Fitting a nanobody to a helix-and-loop surface of ribonucleoside-diphosphate reductase

The site posed a problem of mixed chemistry. Small nonpolar side chains on its helices lay alongside a histidine, several acidic residues and an arginine-bearing loop. A binder had to cover the greasy parts without stranding polar groups away from water, and had to deal with charges of both signs. The target was ribonucleoside-diphosphate reductase from Enterovirga sp. DB1703, possibly just one domain of it, and the binder was a nanobody of 122 residues. All structures and binding effects described here were computed, and none was measured.

Target sequence: MTRSRLPQRRICERFDMTRGNIGYAVTVGFDGSSPREIFVSTHRNTGEMTALARDAAILASLALQYGCPLHVMQAALTRESDGTAAGLAGAVIDQIIERGIAA

Starting nanobody: QVQLQESGGGLVQPGGSLRLSCSASGSSIKDMSLGWYRQALGKQRELVANIWPGGGTRYIDSVKGRFTISRDNAKNMVYLQMNSLKPEDTAVYFCNAIRVSEDGSYPPEDYWGQGTQVTVSS

Backbone model:
Amino acid sequence: MTRSRLPQRRICERFDMTRGNIGYAVTVGFDGSSPREIFVSTHRNTGEMTALARDAAILASLALQYGCPLHVMQAALTRESDGTAAGLAGAVIDQIIERGIAA
Amino acid sequence: QVQLQESGGGLVQPGGSLRLSCSASGSSIKDMSLGWYRQALGKQRELVANIWPGGGTRYIDSVKGRFTISRDNAKNMVYLQMNSLKPEDTAVYFCNAIRVSEDGSYPPEDYWGQGTQVTVSS
């Protein structure tokens, strides 16, 4: 399986979200209509939480680049019993999909 | 292998209701995440609703309060009840089913139906 890398110039979509009183800026990078990368940054440096958010975004980006669709990632990630995402990665992916940015 | 077949689409006036059904065959859906997606002419496919094995649901904002996703594991069926339909709901509706290995012993399975047309017009 071959990694699909982004071109030098690309289209991005951006939004802000809040989780646990922490603000995050989410950027989705595209190759044509296909999402290929996700960046997550926080407005405040919280050390371990910043690293966890960054690692989640890096792994999601690698998964996209190796061909894992967003909706499969959404299904695989941890859920609370009411269907709410249990972690940041799932919450970010929920927002990307529910905002209609990608599916 | 799971095969999905949607039914229940059609032409309806604004304000009307439809109930979409998705029949699964090949294996049980009880451990699968299920969803309805739609694709309007000239647009990308978009999520409408999800339902997880534990019964939790999520909806996009434009359908909250109007649409209800449900599942019947015993009959291997998933449903979308669509009330208060608007012209903006006009699209082909697709059933989706995903199985994820609990222990990572096999790759995720991702299945799609062929779609059913819903048209909302006066």

Residues are numbered sequentially along each chain, without an antibody numbering scheme. In the starting model, the binder's CDR3 lay against the target helix carrying His71, Val72, Ala75 and Ala76. Its CDR2 faced the target's Gln74, Arg79, Asp94 and Glu98, while framework residues touched His71, Ile97 and Glu98. A script chose the mutations, and each variant was compared with the template, meaning the best design up to that point.

The first variant carried R58H. The binder's Arg58, in CDR2, formed salt bridges with the target's Asp94 and Glu98, despite lying near the like charge of Arg79. Here R58H sharply lowered predicted binding. The complex could not be modelled with confidence, so no new contacts could be read. Histidine is shorter than arginine and mostly uncharged at neutral pH, and it probably could not maintain the salt bridges.

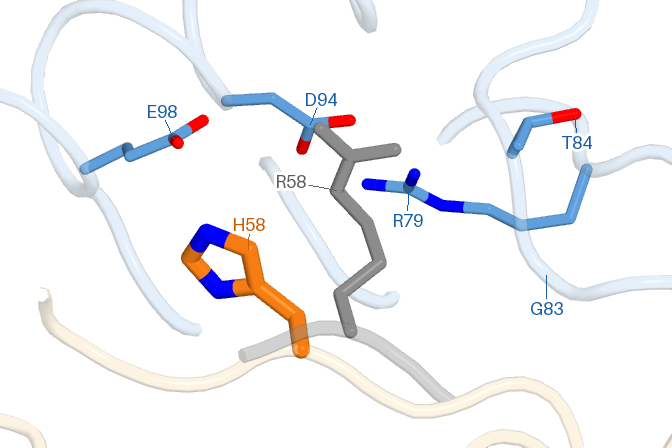
R58H near the target's Arg79, Asp94 and Glu98, with the old side chain in gray, the new one in orange and target residues in blue. Each close-up shows one of several predicted models, with close polar atoms joined by dashes; the text counts only contacts that most of the models share.

D110Q changed the binder's Asp110, a CDR3 residue that hydrogen-bonded to the target's His71 and rested against His71 and Val72. If this mutation were made, binding would probably be severely compromised. No reliable arrangement of the two chains emerged. Glutamine can still form hydrogen bonds, but it is longer and neutral, so the histidine may have needed the charge or the short reach of aspartate.

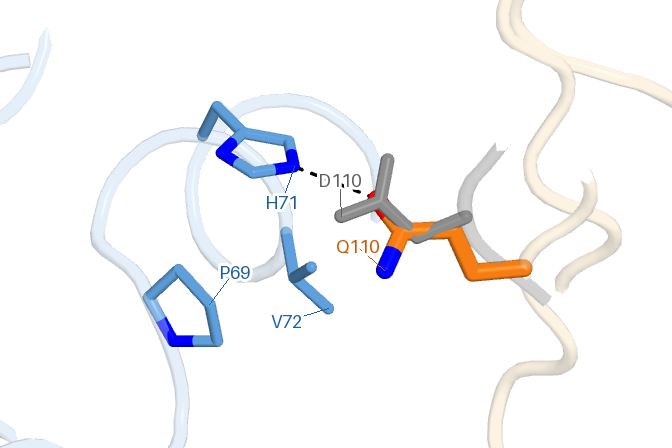
D110Q beside the target's Pro69, His71 and Val72.

V100F replaced the CDR3 valine that sat against the target's Ala76. This variant was predicted to perform worse than the template, and its placement on the target was uncertain. An alanine on a helix offers a shallow surface, and a phenyl ring may have been too bulky to lie there without pushing the loop away.

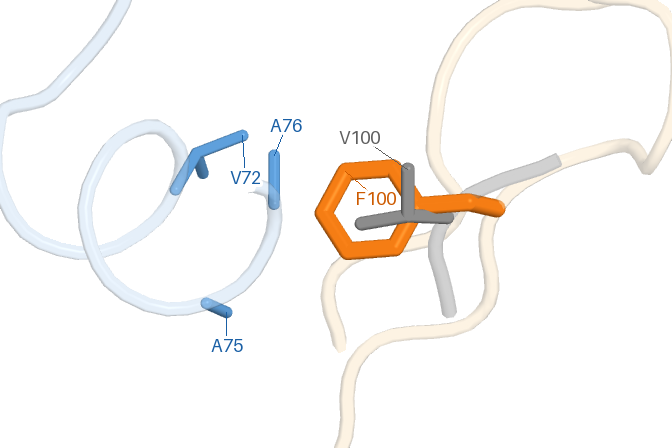
V100F with the target's Val72, Ala75 and Ala76.

D110S returned to the aspartate that hydrogen-bonded to the target's His71. The prediction marked this as a much worse binder, with no dependable model of the complex. Serine is short and polar, yet it served no better than glutamine. Both lack the carboxylate, which suggested that polarity alone was not enough beside this histidine.

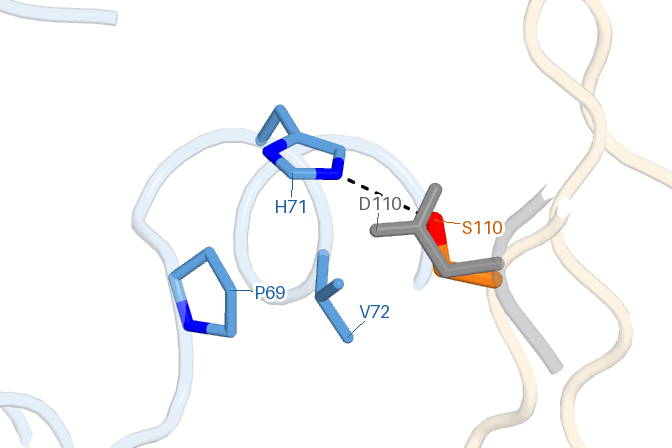
D110S near the target's Pro69, His71 and Val72.

P108W altered a CDR3 proline whose only target partner was Val72. Here the mutation raised predicted binding, and the variant became the template. Trp108 kept the contact with Val72 and extended over the target's neighboring loop at Gly67, Cys68 and Pro69. Elsewhere, the binder's Asn50 gained a hydrogen bond to the target's Gln74. The broad indole ring probably helped by covering a largely nonpolar patch that proline could not reach.

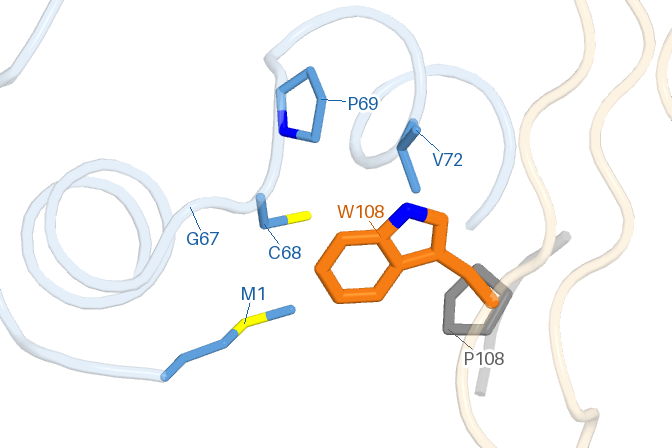
P108W with the target's Gly67, Cys68, Pro69 and Val72.

W108D then exchanged that tryptophan, spread across the target's loop and Val72, for aspartate. With this mutation, binding would be expected to suffer badly. The model no longer settled on a convincing complex. Aspartate would give up the ring's coverage and set a charge against a surface with little to compensate it, which fitted the idea that this position rewarded nonpolar area.

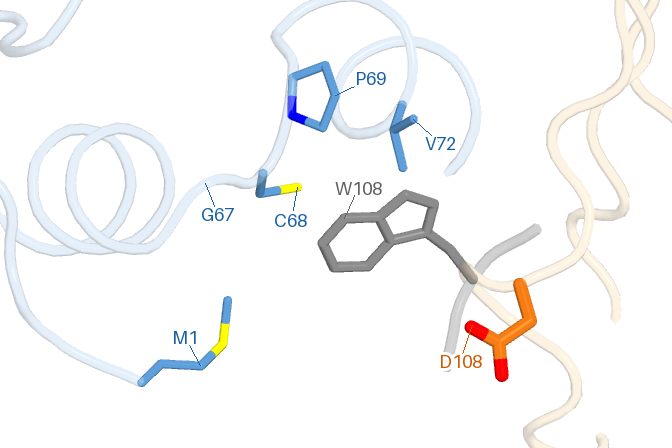
W108D facing the target's Gly67, Cys68, Pro69 and Val72.

R58K revisited the binder's Arg58, which in this template touched the target's Gly83 as well as pairing with Asp94 and Glu98. The lysine variant was computed to perform far worse than the template, and its position could not be trusted. Since lysine is also positive, charge alone apparently did not suffice. Arginine's flat guanidinium group reaches farther and donates hydrogen bonds in several directions, which may have let it engage both acids at once.

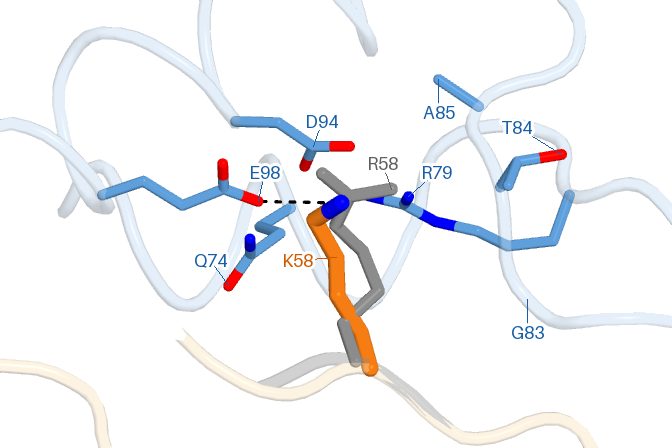
R58K among the target's Arg79, Gly83, Asp94 and Glu98.

I98Q changed the binder's Ile98, a CDR3 residue nestled against the target's His71, Val72 and Ala75. This was probably a far weaker binder, according to the prediction. With no credible complex to inspect, the likeliest explanation came from general chemistry. An amide pressed against valine and alanine would lose its hydrogen bonds to water and find few replacements.

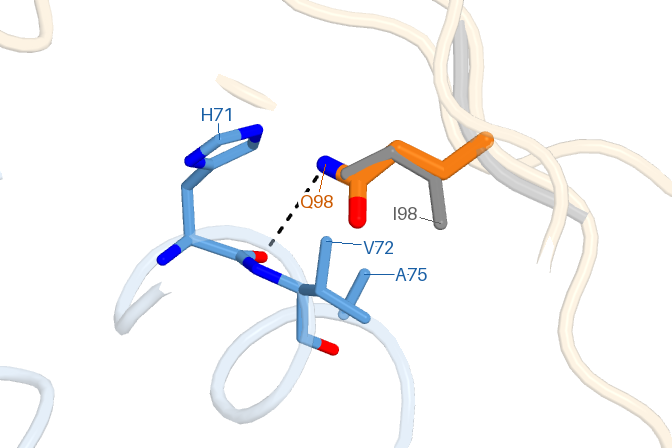
I98Q against the target's His71, Val72 and Ala75.

V100P put proline in place of the binder's valine next to the target's Ala76. Here predicted binding fell steeply, and the docking was left in doubt. Proline is close to valine in size, but it restricts the backbone and removes an amide hydrogen, so it may have distorted CDR3. Together with the phenylalanine result, this suggested that being nonpolar was not sufficient at this position.

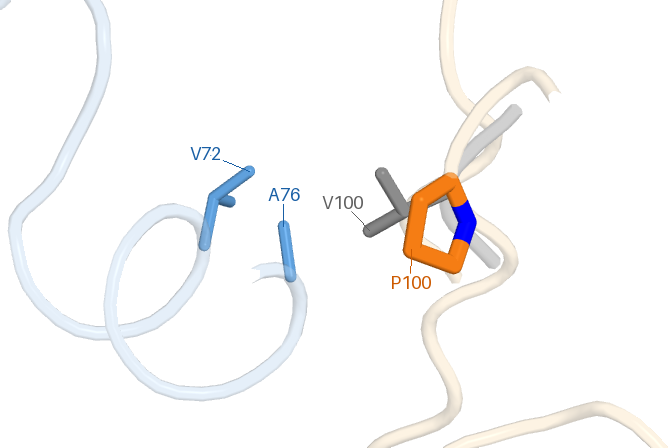
V100P near the target's Val72 and Ala76.

R58T placed a short, neutral side chain where the binder's arginine had bridged the target's Asp94 and Glu98. If it were made, binding would probably be greatly weakened. This complex could be inspected, and Thr58 only grazed the target's Gly83, with both salt bridges gone. The binder's Trp52 picked up a contact with Gly83 but lost its hydrogen bond to the backbone of Ala75, and the binder's Ser33 also came away from Ala75. Losing the arginine thus seemed to disturb other parts of the interface too.

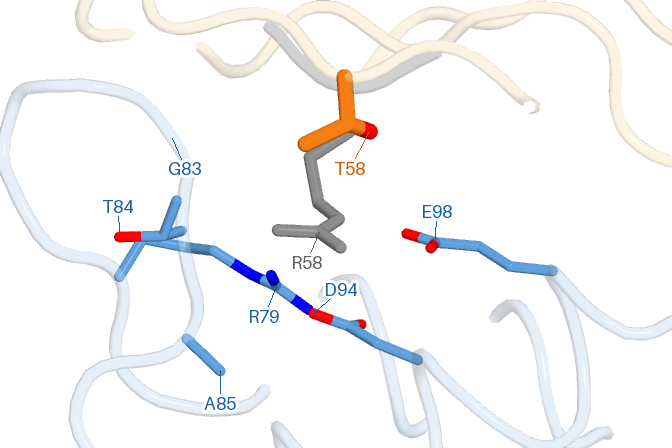
R58T with the target's Arg79, Gly83, Asp94 and Glu98.

D110S was tried again, now on the template containing Trp108, where Asp110 still hydrogen-bonded to the target's His71 and touched Val72. The variant was predicted to perform far below the template, and once more the complex was poorly defined. The added packing from the nearby tryptophan apparently could not make up for the missing carboxylate.

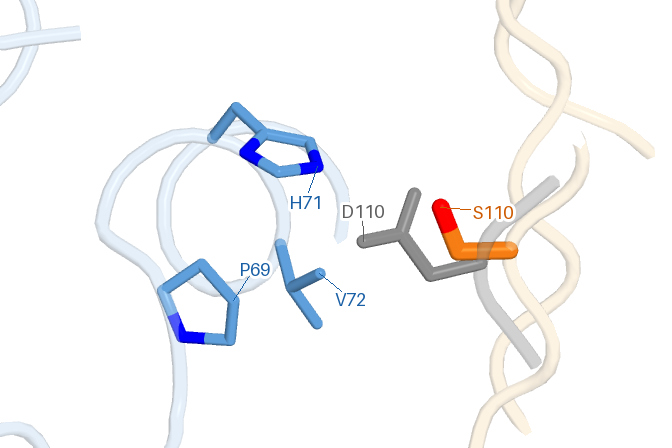
D110S in the Trp108 template, beside the target's Pro69, His71 and Val72.

R58G removed the binder's side chain that had paired with the target's Asp94 and Glu98. The calculation pointed to a much poorer binder and gave no secure placement. Glycine offers nothing to the acids and can loosen the backbone. Histidine, lysine, threonine and glycine had now all fallen far short, most simply because none reproduced both the charge and the shape of arginine.

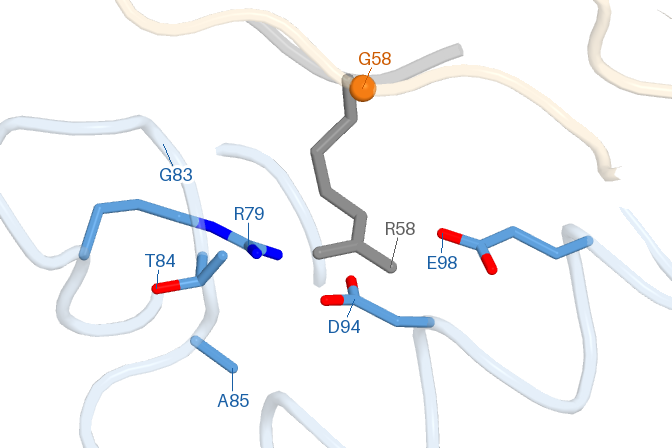
R58G near the target's Arg79, Gly83, Asp94 and Glu98.

S33D changed the binder's Ser33, a small CDR1 residue lying against the target's Ala75. Here the mutation greatly reduced predicted binding, leaving no trustworthy view of the interface. Aspartate is larger than serine and costly to remove from water, and an alanine methyl group probably offered it neither room nor a polar partner.

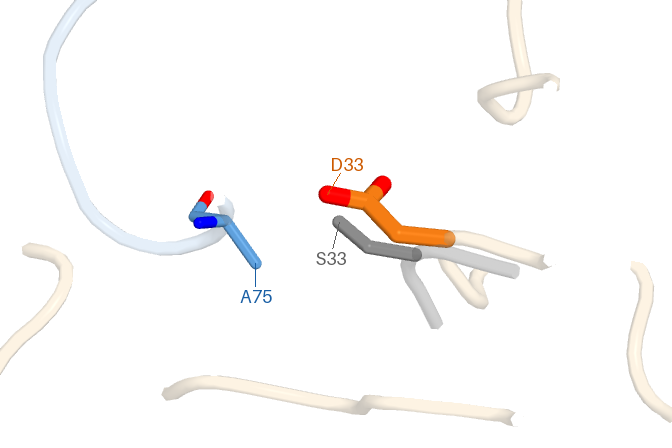
S33D next to the target's Ala75.

W52F altered the binder's Trp52 in CDR2, which leaned on the target's Gln74 and Arg79 and hydrogen-bonded to the backbone of Ala75. With this mutation, binding would probably be improved, and the variant became the template. Phe52 kept the contact with Arg79 and touched Gly83, giving up both Gln74 and the hydrogen bond. The smaller ring may have seated more comfortably against the target's loop, although the contacts alone did not explain why the exchange was favorable.

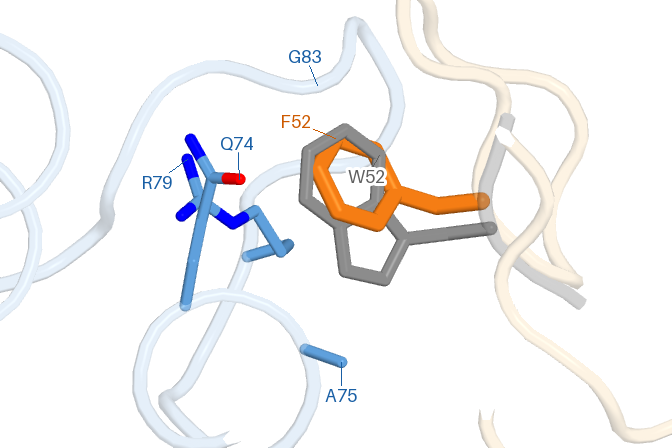
W52F with the target's Gln74, Ala75, Arg79 and Gly83.

F52Y added a hydroxyl to the binder's new ring, which lay against the target's Arg79 and Gly83. The tyrosine variant was predicted to perform worse than the template. Tyr52 kept those contacts and even gained a hydrogen bond to Arg79, but the binder's Ser33 lost its contact with Ala75. Accommodating the hydroxyl may have shifted the binder slightly. Both tryptophan and tyrosine made a hydrogen bond here and both ranked below phenylalanine, so fit seemed to matter more than that bond.

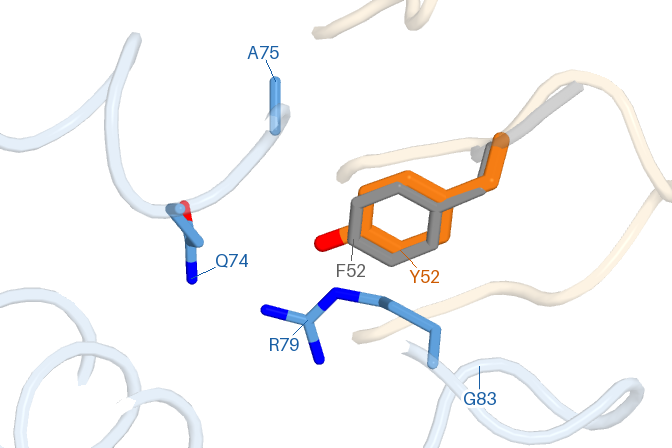
F52Y among the target's Gln74, Ala75, Arg79 and Gly83.

G54D gave a side chain to the binder's Gly54, a CDR2 residue that just brushed the target's Ser81. The prediction indicated a weaker binder. Asp54 still made only glancing contact with Ser81, while the binder's Ser33 again came off Ala75. The local contacts did not account for the decline. The turn may have needed glycine's flexibility, or the new charge may have been unwelcome near the target's Glu80 and Asp82.

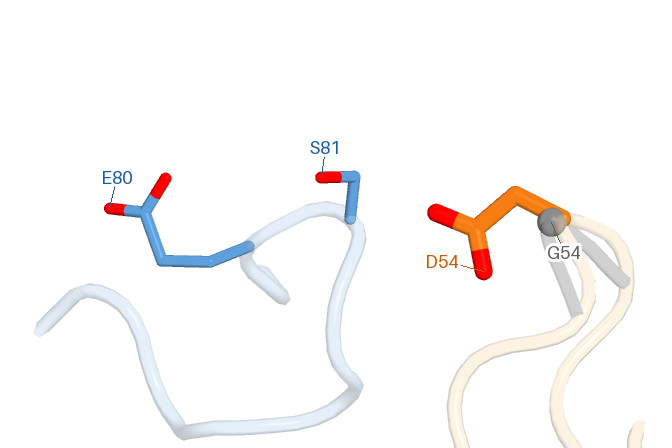
G54D near the target's Glu80 and Ser81.

T57I changed the binder's Thr57 in CDR2, whose backbone hydrogen-bonded to the backbone of the target's Asp82. Here predicted binding held about steady, and the template kept its threonine. Ile57 only skimmed Asp82 and Gly83, and the hydrogen bond was no longer evident. Both residues branch at the beta carbon, so the strand may have kept much of its shape, and that bond was apparently not decisive.

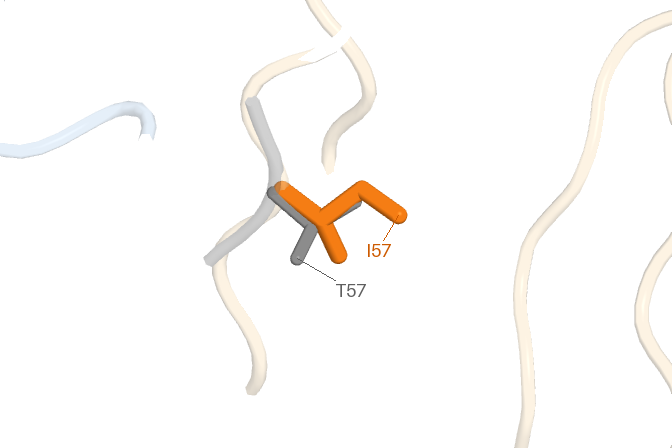
T57I, with no target residue close enough to be drawn.

I98V shortened the binder's isoleucine that rested on the target's His71, Val72 and Ala75. If this mutation were made, binding would probably be strengthened, and it was carried into the template. Val98 kept Val72 and Ala75 but no longer reached His71, and the binder's Val100 gained a contact with Ala75. Removing one carbon may have let CDR3 settle closer to the helix. Unlike glutamine, valine preserved the branched, nonpolar character of the position.

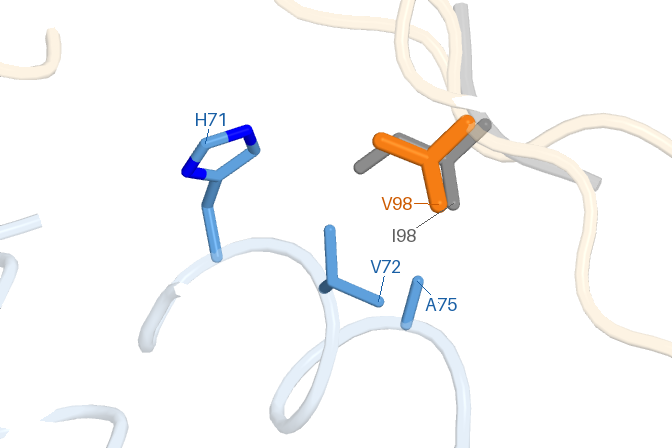
I98V against the target's His71, Val72 and Ala75.

K30S replaced the binder's Lys30, a CDR1 residue with no lasting target contact. This variant was predicted to perform on par with the template and was not retained. Ser30 also stayed clear of the target, so the position probably faced solvent, where its charge and length mattered little.

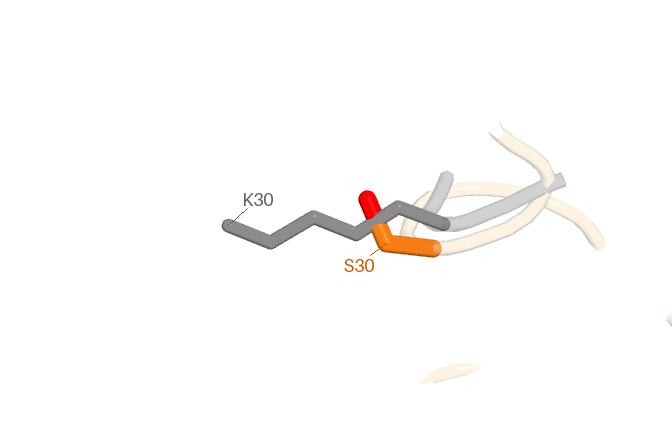
K30S, with no target residue near enough to be shown.

The best design overall therefore carried P108W, W52F and I98V. It was predicted to bind far better than the starting nanobody, and its interface was modelled with confidence.

Final nanobody: QVQLQESGGGLVQPGGSLRLSCSASGSSIKDMSLGWYRQALGKQRELVANIFPGGGTRYIDSVKGRFTISRDNAKNMVYLQMNSLKPEDTAVYFCNAVRVSEDGSYPWEDYWGQGTQVTVSS

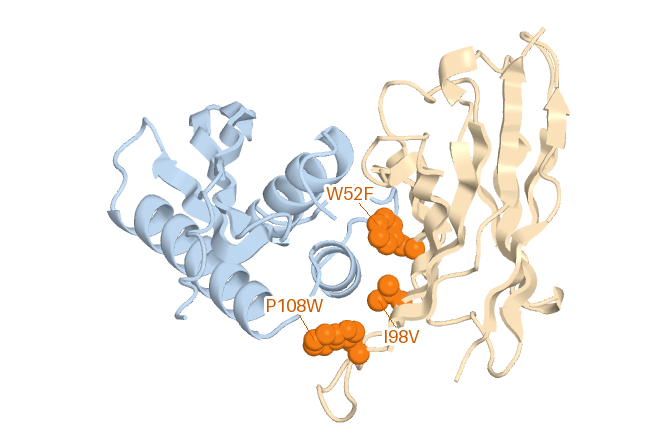
The whole final complex, with the target in pale blue, the binder in pale orange and side chains that differ from the start as orange spheres.

On this target, the predictions favored two specific polar anchors. One was the binder's Arg58, pairing with the target's Asp94 and Glu98, where even lysine was a poor substitute. The other was the binder's Asp110, meeting the target's His71, where neutral polar residues did not serve.

Around these anchors, they favored side chains matched to the space available. The binder needed a broad tryptophan at 108 over the target's Gly67 to Pro69 and Val72, a plain phenylalanine at 52 against Arg79 and Gly83, and compact valines at 98 and 100 along the helix, with a small serine at 33 beside Ala75. The binder's Leu47, Ile60 and Trp112 also touched the target but were never varied, while positions 30 and 57 tolerated the substitutions tried. The predictions argued against acidic residues at binder positions 33, 54 and 108, an amide at 98, a bulky ring or proline at 100, and a hydroxyl on the ring at 52, even when it added a hydrogen bond.